# Nanobody mutations at the surface of a polysaccharide deacetylase

The target is a polysaccharide deacetylase family protein from Changpingibacter yushuensis, possibly a single domain of it. Its site combines largely nonpolar loops with polar and charged residues on neighboring helices. All structures and binding outcomes here are computational predictions, not assay results.

Target sequence: MEQCVALTFDDGPGPYTDKLLDELATRDVHATFFVVGKNIEARGKTVKREFAEGHVVGNHSWDHADLSKLSWQGVAQEIDSTNTSLTNLGLPLPLLVRPPYGAQNPEVMAALKARGQIGTFWSIDTEDWKNRDVAQTTARALQARRGSILLMHDIQPTTVDAIPGIIDGLRQKGFTLVTVPELIGPHPETIIGMQMYSQYNVR

Starting nanobody (VHH): EVQLVESGGGQVETGGSLRLSCQASGSVSSIFFMAWFRQRPGKEREFVATIAIATGYTTYGSSVKGRFTISRDNAKSTVYLQMNSLKPEDTAVYYCYAKTIRRQSWGQGTQVTVSS

The two are predicted to dock like this:
Amino acid sequence: MEQCVALTFDDGPGPYTDKLLDELATRDVHATFFVVGKNIEARGKTVKREFAEGHVVGNHSWDHADLSKLSWQGVAQEIDSTNTSLTNLGLPLPLLVRPPYGAQNPEVMAALKARGQIGTFWSIDTEDWKNRDVAQTTARALQARRGSILLMHDIQPTTVDAIPGIIDGLRQKGFTLVTVPELIGPHPETIIGMQMYSQYNVR
Amino acid sequence: EVQLVESGGGQVETGGSLRLSCQASGSVSSIFFMAWFRQRPGKEREFVATIAIATGYTTYGSSVKGRFTISRDNAKSTVYLQMNSLKPEDTAVYYCYAKTIRRQSWGQGTQVTVSS
Repeated sequence: MEQCVALTFDDGPGPYTDKLLDELATRDVHATFFVVGKNIEARGKTVKREFAEGHVVGNHSWDHADLSKLSWQGVAQEIDSTNTSLTNLGLPLPLLVRPPYGAQNPEVMAALKARGQIGTFWSIDTEDWKNRDVAQTTARALQARRGSILLMHDIQPTTVDAIPGIIDGLRQKGFTLVTVPELIGPHPETIIGMQMYSQYNVR
Repeated sequence: EVQLVESGGGQVETGGSLRLSCQASGSVSSIFFMAWFRQRPGKEREFVATIAIATGYTTYGSSVKGRFTISRDNAKSTVYLQMNSLKPEDTAVYYCYAKTIRRQSWGQGTQVTVSS
């Protein structure tokens, strides 16, 4: 079986995202970024850079709302506003959406399915948003197993500082670092942590 | 893998219409959505429209919304771009795009020229 782990980053772009991209480029690692739509205006060049440098750009709602608490119209607005901001930058419609907080219900997942988009979750929460500590974030990331999807947040400077050690530690354990699409491939049922995959009609 | 072939480009007067076609072949059942992009002279490539293949859901770039319509014919594995009320600013090479889980495919492009 493939020894692959996916690095993912929520809530960007933020002030530390360009530094993160430098660290990833230096180490020849491609990752997956779930961007918050309201952050795109100030840092659209950073989002273009994510795409141009081979990373995957996904949708993390417009303003980080709990989608499971919104009306049908509210869910659509959160998803569509960010999709539109990304396509206005010249990016393709994102394949992947990560609901904030992992909060979903049948209506949220139906909205993704209607758009041809895939809900993406995680298997390892580094809790970087809470611990805000390089060593603790690193220790949690190094618990990764084959097929793990790591949750991190590039708006946290301690997360970005932890990335070199995380990459080195995972590679030393024999893992190849990949994007979420590379991890799930044509057999999405084999992916640990992507529980709401396959909410689409085309197979 | 997926191959894309565009057609329907050409020259048209301001205010006129054109219809672009993009036929997909190969692993067409794996396509989540197809899209049109364009590259105007001296500009970066920009998004024009997308359609989700299974559901028909569409999204448009702000500069073309209300004037362009993307549609599909799944039996022919083809998407269309109906371009109405054309302006000189719409002059560009138009590219077809398809997205599967792991891959994206681009057509070779078709030239659209809108004369004053």

Residues are numbered sequentially along each chain, not by an antibody scheme. Initially, the binder's CDR1 lies against target Leu93, Leu95 and Ile118, and its CDR2 against Asp80, Ala114 and Arg115. CDR3 meets target Pro92, Leu95, Ile184 and Gly185, and the framework meets Lys48, Thr87, Leu91 and Pro92. Every mutation is in the binder, and each design is compared with its parent, the best design up to that point.

## The surface from target Phe51 to Leu95

The first design changes glutamine 104 to glutamate in CDR3, and predicted binding is enhanced. The glutamine only grazes target Phe51 and Pro92, whereas the glutamate rests against Phe51. Elsewhere, binder Phe33 gains contact with target Gly116, and binder Ala52 leaves target Arg115. The new charge forms no salt bridge, so the source of the gain is unclear. This design becomes the parent.

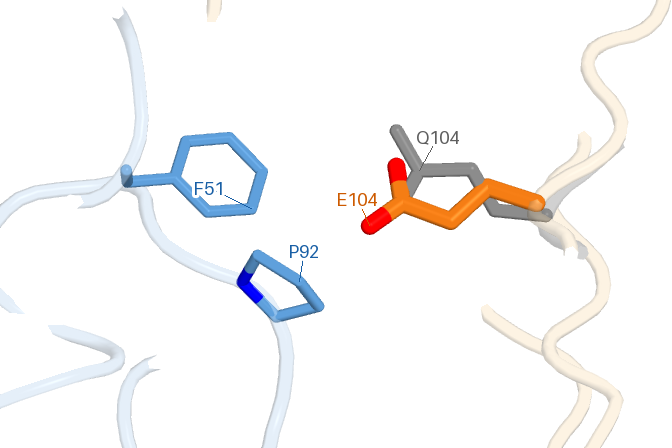
Glutamine 104 to glutamate near target Phe51 and Pro92, with the old side chain gray, the new one orange and target residues blue. These views use one predicted model apiece and draw its polar contacts as dashes; the discussion ignores those that don't recur across predictions.

Mutating phenylalanine 33 to tryptophan in CDR1 gives a much looser predicted binder than the parent. The phenylalanine sits against target Leu93, Leu95 and Gly116, but with tryptophan the binder cannot be placed reliably. The larger indole may be too bulky for this space, and the mutation is dropped.

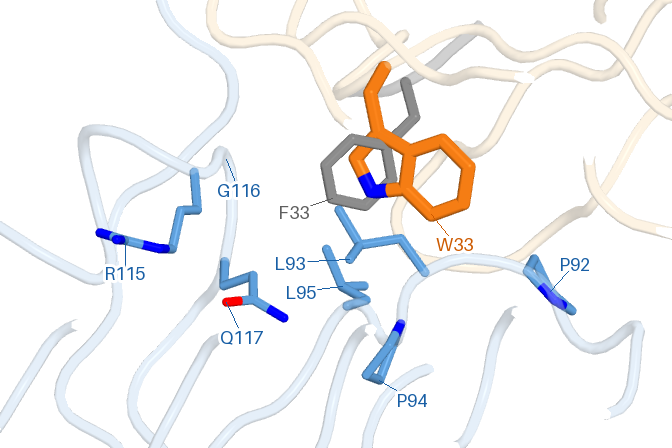
Phenylalanine 33 to tryptophan beside target Leu93, Leu95 and Gly116.

Following threonine 55 to tyrosine, tyrosine 97 to leucine and glutamate 104 to arginine, predicted binding is sharply reduced. In the parent, Thr55 in CDR2 hydrogen-bonds to the backbone of target Ala114, while Tyr97 and Glu104 in CDR3 lie on target Pro92 and Phe51, respectively. The variant has no dependable binding geometry, and no single mutation can be blamed. The parent stands.

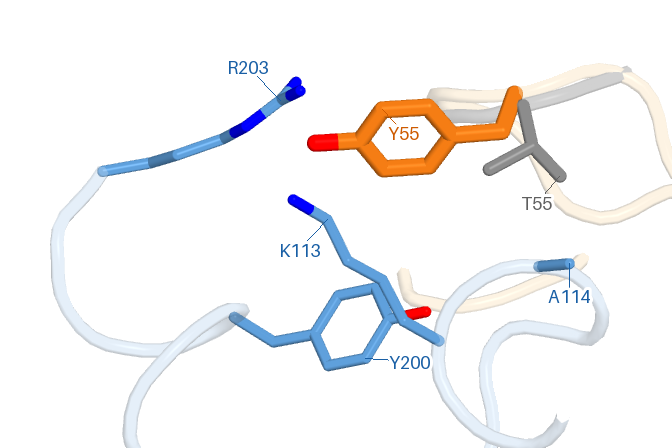
Threonine 55 to tyrosine, overlaid on the parent's pose, near target Lys113 and Ala114.

With phenylalanine 32 to valine, phenylalanine 33 to methionine and alanine 54 to glycine, the modelled complex seems more tightly bound. In CDR1, Val32 only brushes target Leu95, where the phenylalanine covered Leu95 and Ile118. The flexible Met33 keeps the contacts with target Leu93, Leu95 and Gly116. Position 54 in CDR2 has no lasting contact before or after.

Binder Ile101 gains target Ile191, while binder Lys99 and Glu104 loosen from target Leu95 and Phe51. The contacts do not readily explain the gain, and the mutations are carried forward as a group.

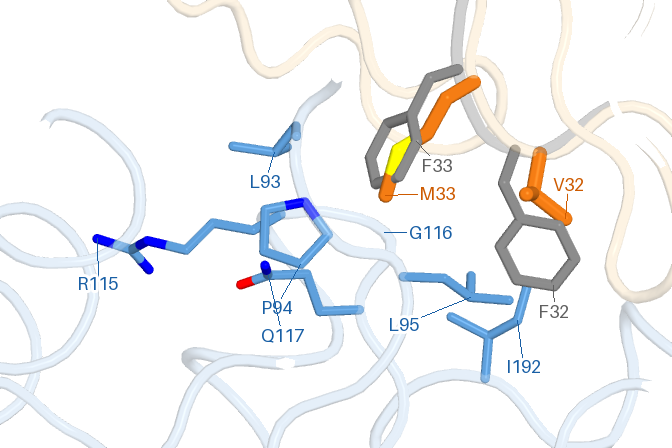
Phenylalanine 32 to valine and phenylalanine 33 to methionine near target Leu93, Leu95 and Gly116.

## CDR3 and the cleft between target Leu93 and Gly116

Here glutamate 104 to glutamine, a reversion, is examined, and predicted binding is greatly diminished. The parent's glutamate only skims target Phe51 and Pro92, yet the glutamine variant has no reliable placement. Such light contacts do not account for so large an effect. Glutamate stays.

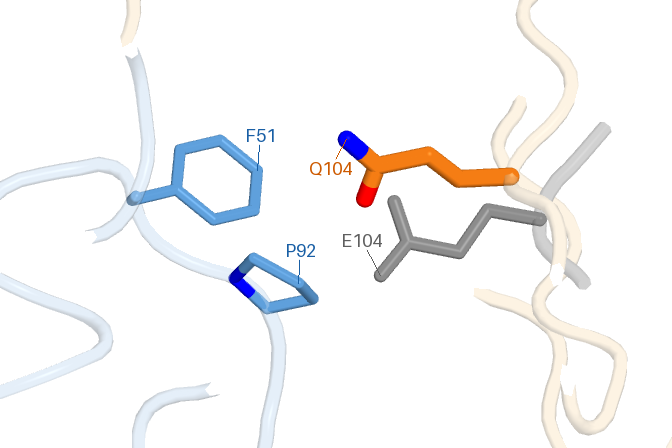
Glutamate 104 to glutamine near target Phe51 and Pro92.

The design combining methionine 33 to glutamate, tyrosine 57 to methionine and lysine 99 to threonine is predicted to bind far more loosely than the parent. No convincing complex emerges. Glutamate would put a charge against target Leu93 and Leu95, and methionine cannot reproduce the hydrogen bonds from Tyr57 in CDR2 to target Asp80 and Arg115. Lys99 in CDR3 only grazes the target loop from Pro92 to Leu95. The effects cannot be separated, and none of the mutations is kept.

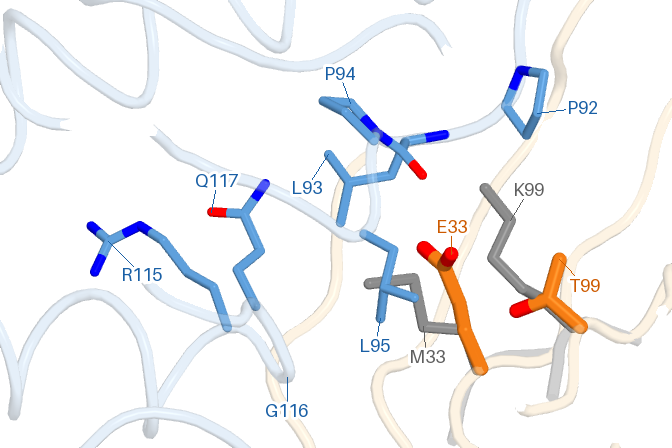
Methionine 33 to glutamate and lysine 99 to threonine, overlaid on the parent's pose, along target Pro92 to Leu95.

After threonine 50 to isoleucine, arginine 102 to lysine and glutamate 104 to proline, computed binding falls steeply. Thr50 in CDR2 normally touches target Leu93. In CDR3, Arg102 has only slight contact with target Pro181, Glu182 and Gly185, as Glu104 does with Phe51 and Pro92. The variant's position on the target is uncertain. Proline could distort CDR3, or isoleucine could crowd target Leu93, but neither is tested alone. The parent is retained.

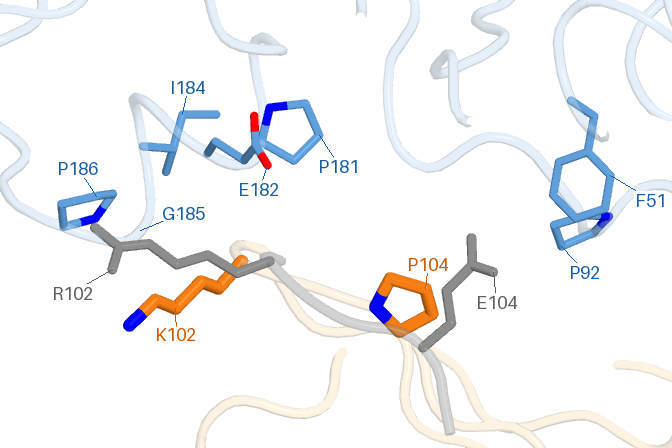
Arginine 102 to lysine and glutamate 104 to proline near target Phe51, Pro92, Glu182 and Gly185.

With methionine 33 to histidine, the predicted complex seems much more tightly bound. Histidine gives up the methionine's contact with target Leu95, keeps Leu93 and Gly116, and adds hydrogen bonds to the backbone of Arg115 and Gly116. Binder Val32 also settles against target Gly116. The compact imidazole probably suits this cleft because it can both lie on a nonpolar surface and satisfy backbone polar groups. This design is the new parent.

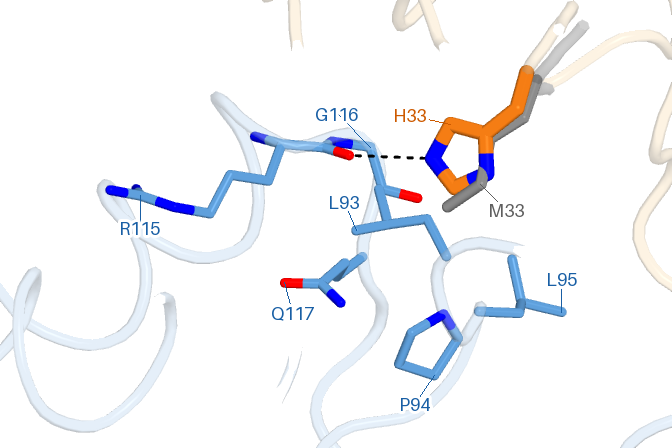
Methionine 33 to histidine beside target Leu93, Arg115 and Gly116.

## CDR2 at target Ala114 and Arg115

Tyrosine 57 to glutamine is examined next, and it strongly diminishes predicted binding. The tyrosine lies across target Ala114 and Arg115 and hydrogen-bonds to Arg115, while the glutamine variant yields no trustworthy complex. Glutamine can form hydrogen bonds but lacks the broad ring, which suggests that polarity alone is insufficient. It is not adopted.

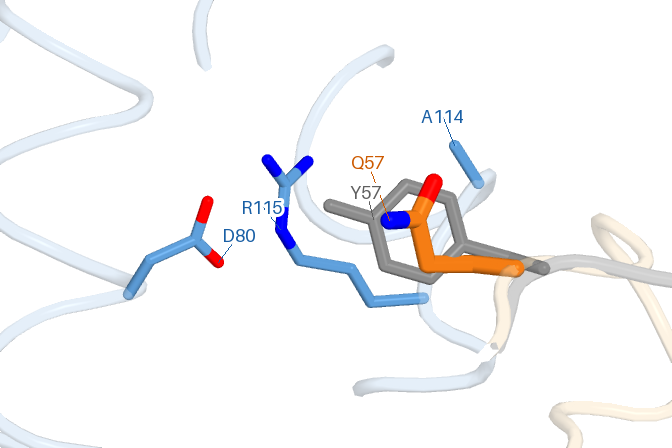
Tyrosine 57 to glutamine, overlaid on the parent's pose, near target Asp80, Ala114 and Arg115.

Mutating tyrosine 57 to alanine gives a far looser predicted binder than the parent. Again the binder cannot be positioned with confidence. A methyl group offers neither the ring surface nor the hydroxyl that tyrosine presents to target Ala114 and Arg115, a likely cause of the loss. Tyrosine remains.

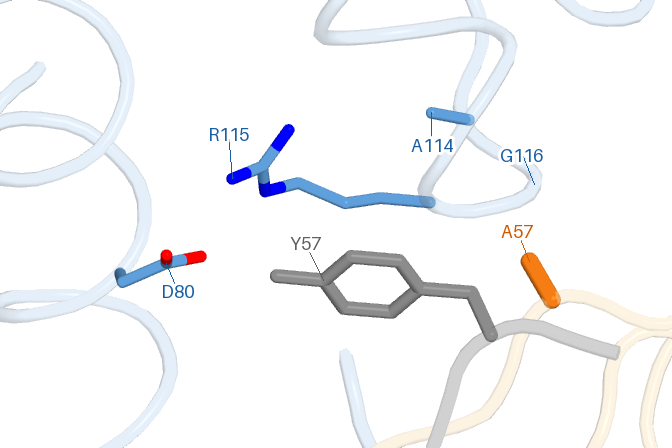
Tyrosine 57 to alanine near target Asp80, Ala114 and Arg115.

## The base of CDR3 at target Pro92

Following tyrosine 97 to isoleucine, predicted binding is greatly reduced. The tyrosine rests on target Pro92, and the isoleucine variant has no well-defined binding mode. Aromatic rings pair favorably with proline, and a branched aliphatic chain probably cannot supply the same flat face. The parent is unchanged.

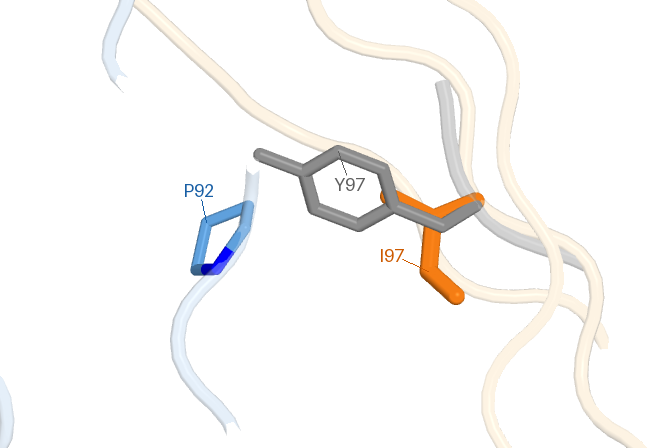
Tyrosine 97 to isoleucine, overlaid on the parent's pose, beside target Pro92.

With tyrosine 97 to glycine, the modelled complex seems far more loosely bound. Glycine makes no sustained contact in place of the ring on target Pro92, and binder His33 also loses its packing against target Gly116. The tyrosine may therefore help seat the wider interface, and it is kept.

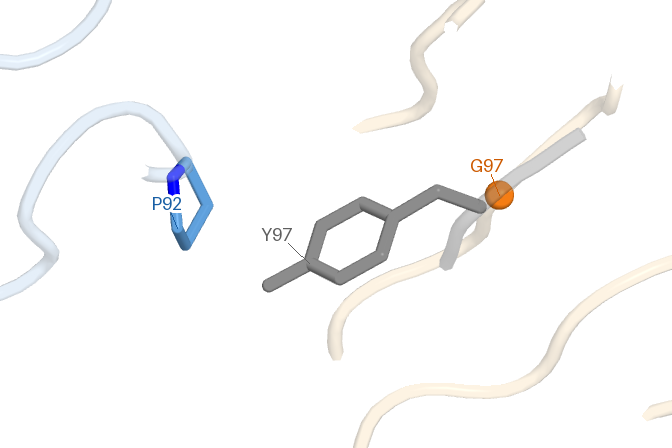
Tyrosine 97 to glycine beside target Pro92.

## The CDR3 and CDR2 flanks

Here lysine 99 to arginine is examined, and predicted binding is enhanced. Both side chains lie against target Leu95. Binder Arg102 gains target Pro186, while binder Ile101 leaves target Leu95 and Pro181, and binder Tyr57 loses its hydrogen bond to target Arg115. The planar guanidinium may cover the leucine better, though these mixed changes give no clear explanation. The arginine is carried forward.

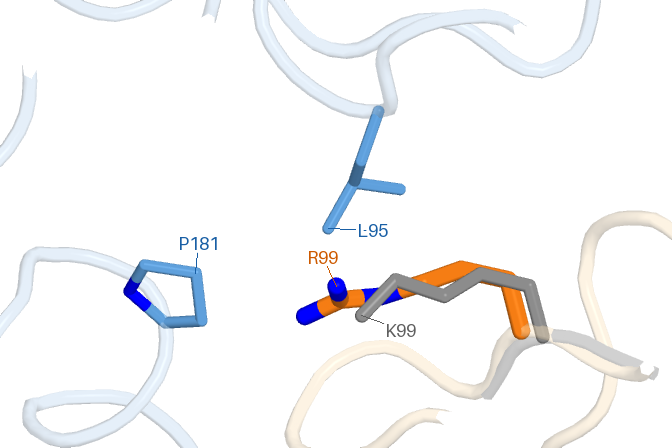
Lysine 99 to arginine near target Leu95 and Pro181.

The design with glutamate 104 to methionine is predicted to bind about as tightly as the parent. Methionine rests on target Phe51, where glutamate only brushes Phe51 and Pro92. A negative charge thus appears unnecessary here, and the closer contact brings no evident benefit. The parent keeps its glutamate.

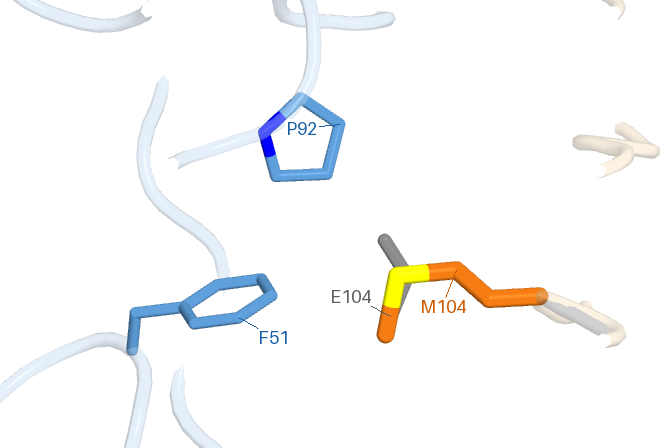
Glutamate 104 to methionine near target Phe51 and Pro92.

Following arginine 102 to serine, predicted binding is essentially unaltered. Arginine hydrogen-bonds to the backbone of target Glu182 and lies along Glu182, Ile184, Gly185 and Pro186, whereas serine touches only Gly185. The lost contacts seem to contribute little, perhaps because they only offset the cost of ordering a long, flexible side chain. The parent stands.

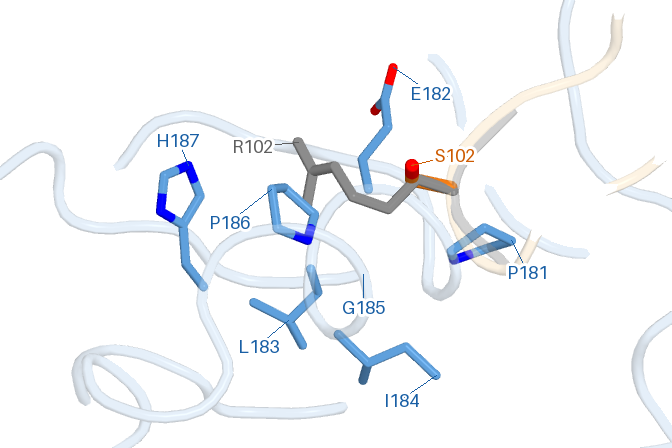
Arginine 102 to serine along target Glu182, Ile184, Gly185 and Pro186.

With tyrosine 57 to isoleucine, the predicted complex seems more loosely bound. Isoleucine keeps contact with target Ala114 but loses the tyrosine's packing on Arg115 and its hydrogen bond to Asp80. Binder Ala52 now touches target Arg115. Nonpolar bulk apparently replaces only part of the tyrosine's role, and the mutation is not kept.

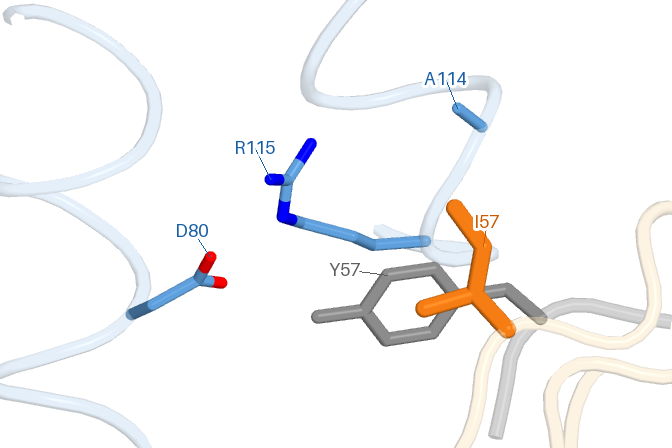
Tyrosine 57 to isoleucine near target Asp80, Ala114 and Arg115.

## What the target wants from a binder

The best design overall carries phenylalanine 32 to valine, phenylalanine 33 to histidine, alanine 54 to glycine, lysine 99 to arginine and glutamine 104 to glutamate. It is predicted to bind far better than the starting nanobody, with a confidently modelled interface.

Final sequence: EVQLVESGGGQVETGGSLRLSCQASGSVSSIVHMAWFRQRPGKEREFVATIAIGTGYTTYGSSVKGRFTISRDNAKSTVYLQMNSLKPEDTAVYYCYARTIRRESWGQGTQVTVSS

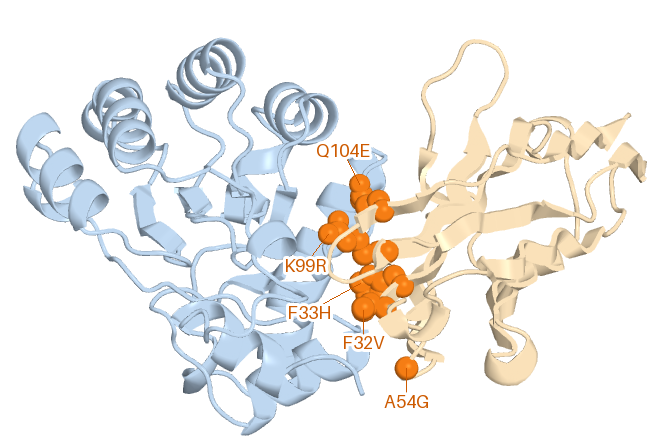
The final complex, with the target pale blue, the binder pale orange and side chains that differ from the start as orange spheres.

The predictions favor an interface built on binder His33, Tyr57 and Tyr97. Position 33 does best with a compact polar ring that lies on target Leu93 and hydrogen-bonds to the backbone of Arg115 and Gly116. Position 57 favors a ring with a hydroxyl, covering target Ala114 and Arg115 and reaching Asp80. Position 97 favors an aromatic face on target Pro92, and at position 99 arginine is preferred to lysine against target Leu95.

Binder Thr50 on target Leu93 and Thr55 at the Ala114 backbone support the interface, though neither is mutated alone. Never varied are binder Phe37 on target Leu91 and Pro92, Phe47 on Thr87, Ile101 on Ile184, and Glu44 in a salt bridge with Lys48.

There is more latitude at binder position 102, which accepts arginine or serine, and at 104, which accepts glutamate or methionine. The predictions argue against tryptophan at 33, glutamine at 104, and replacing the tyrosine at 57 or 97 with a smaller, nonaromatic side chain.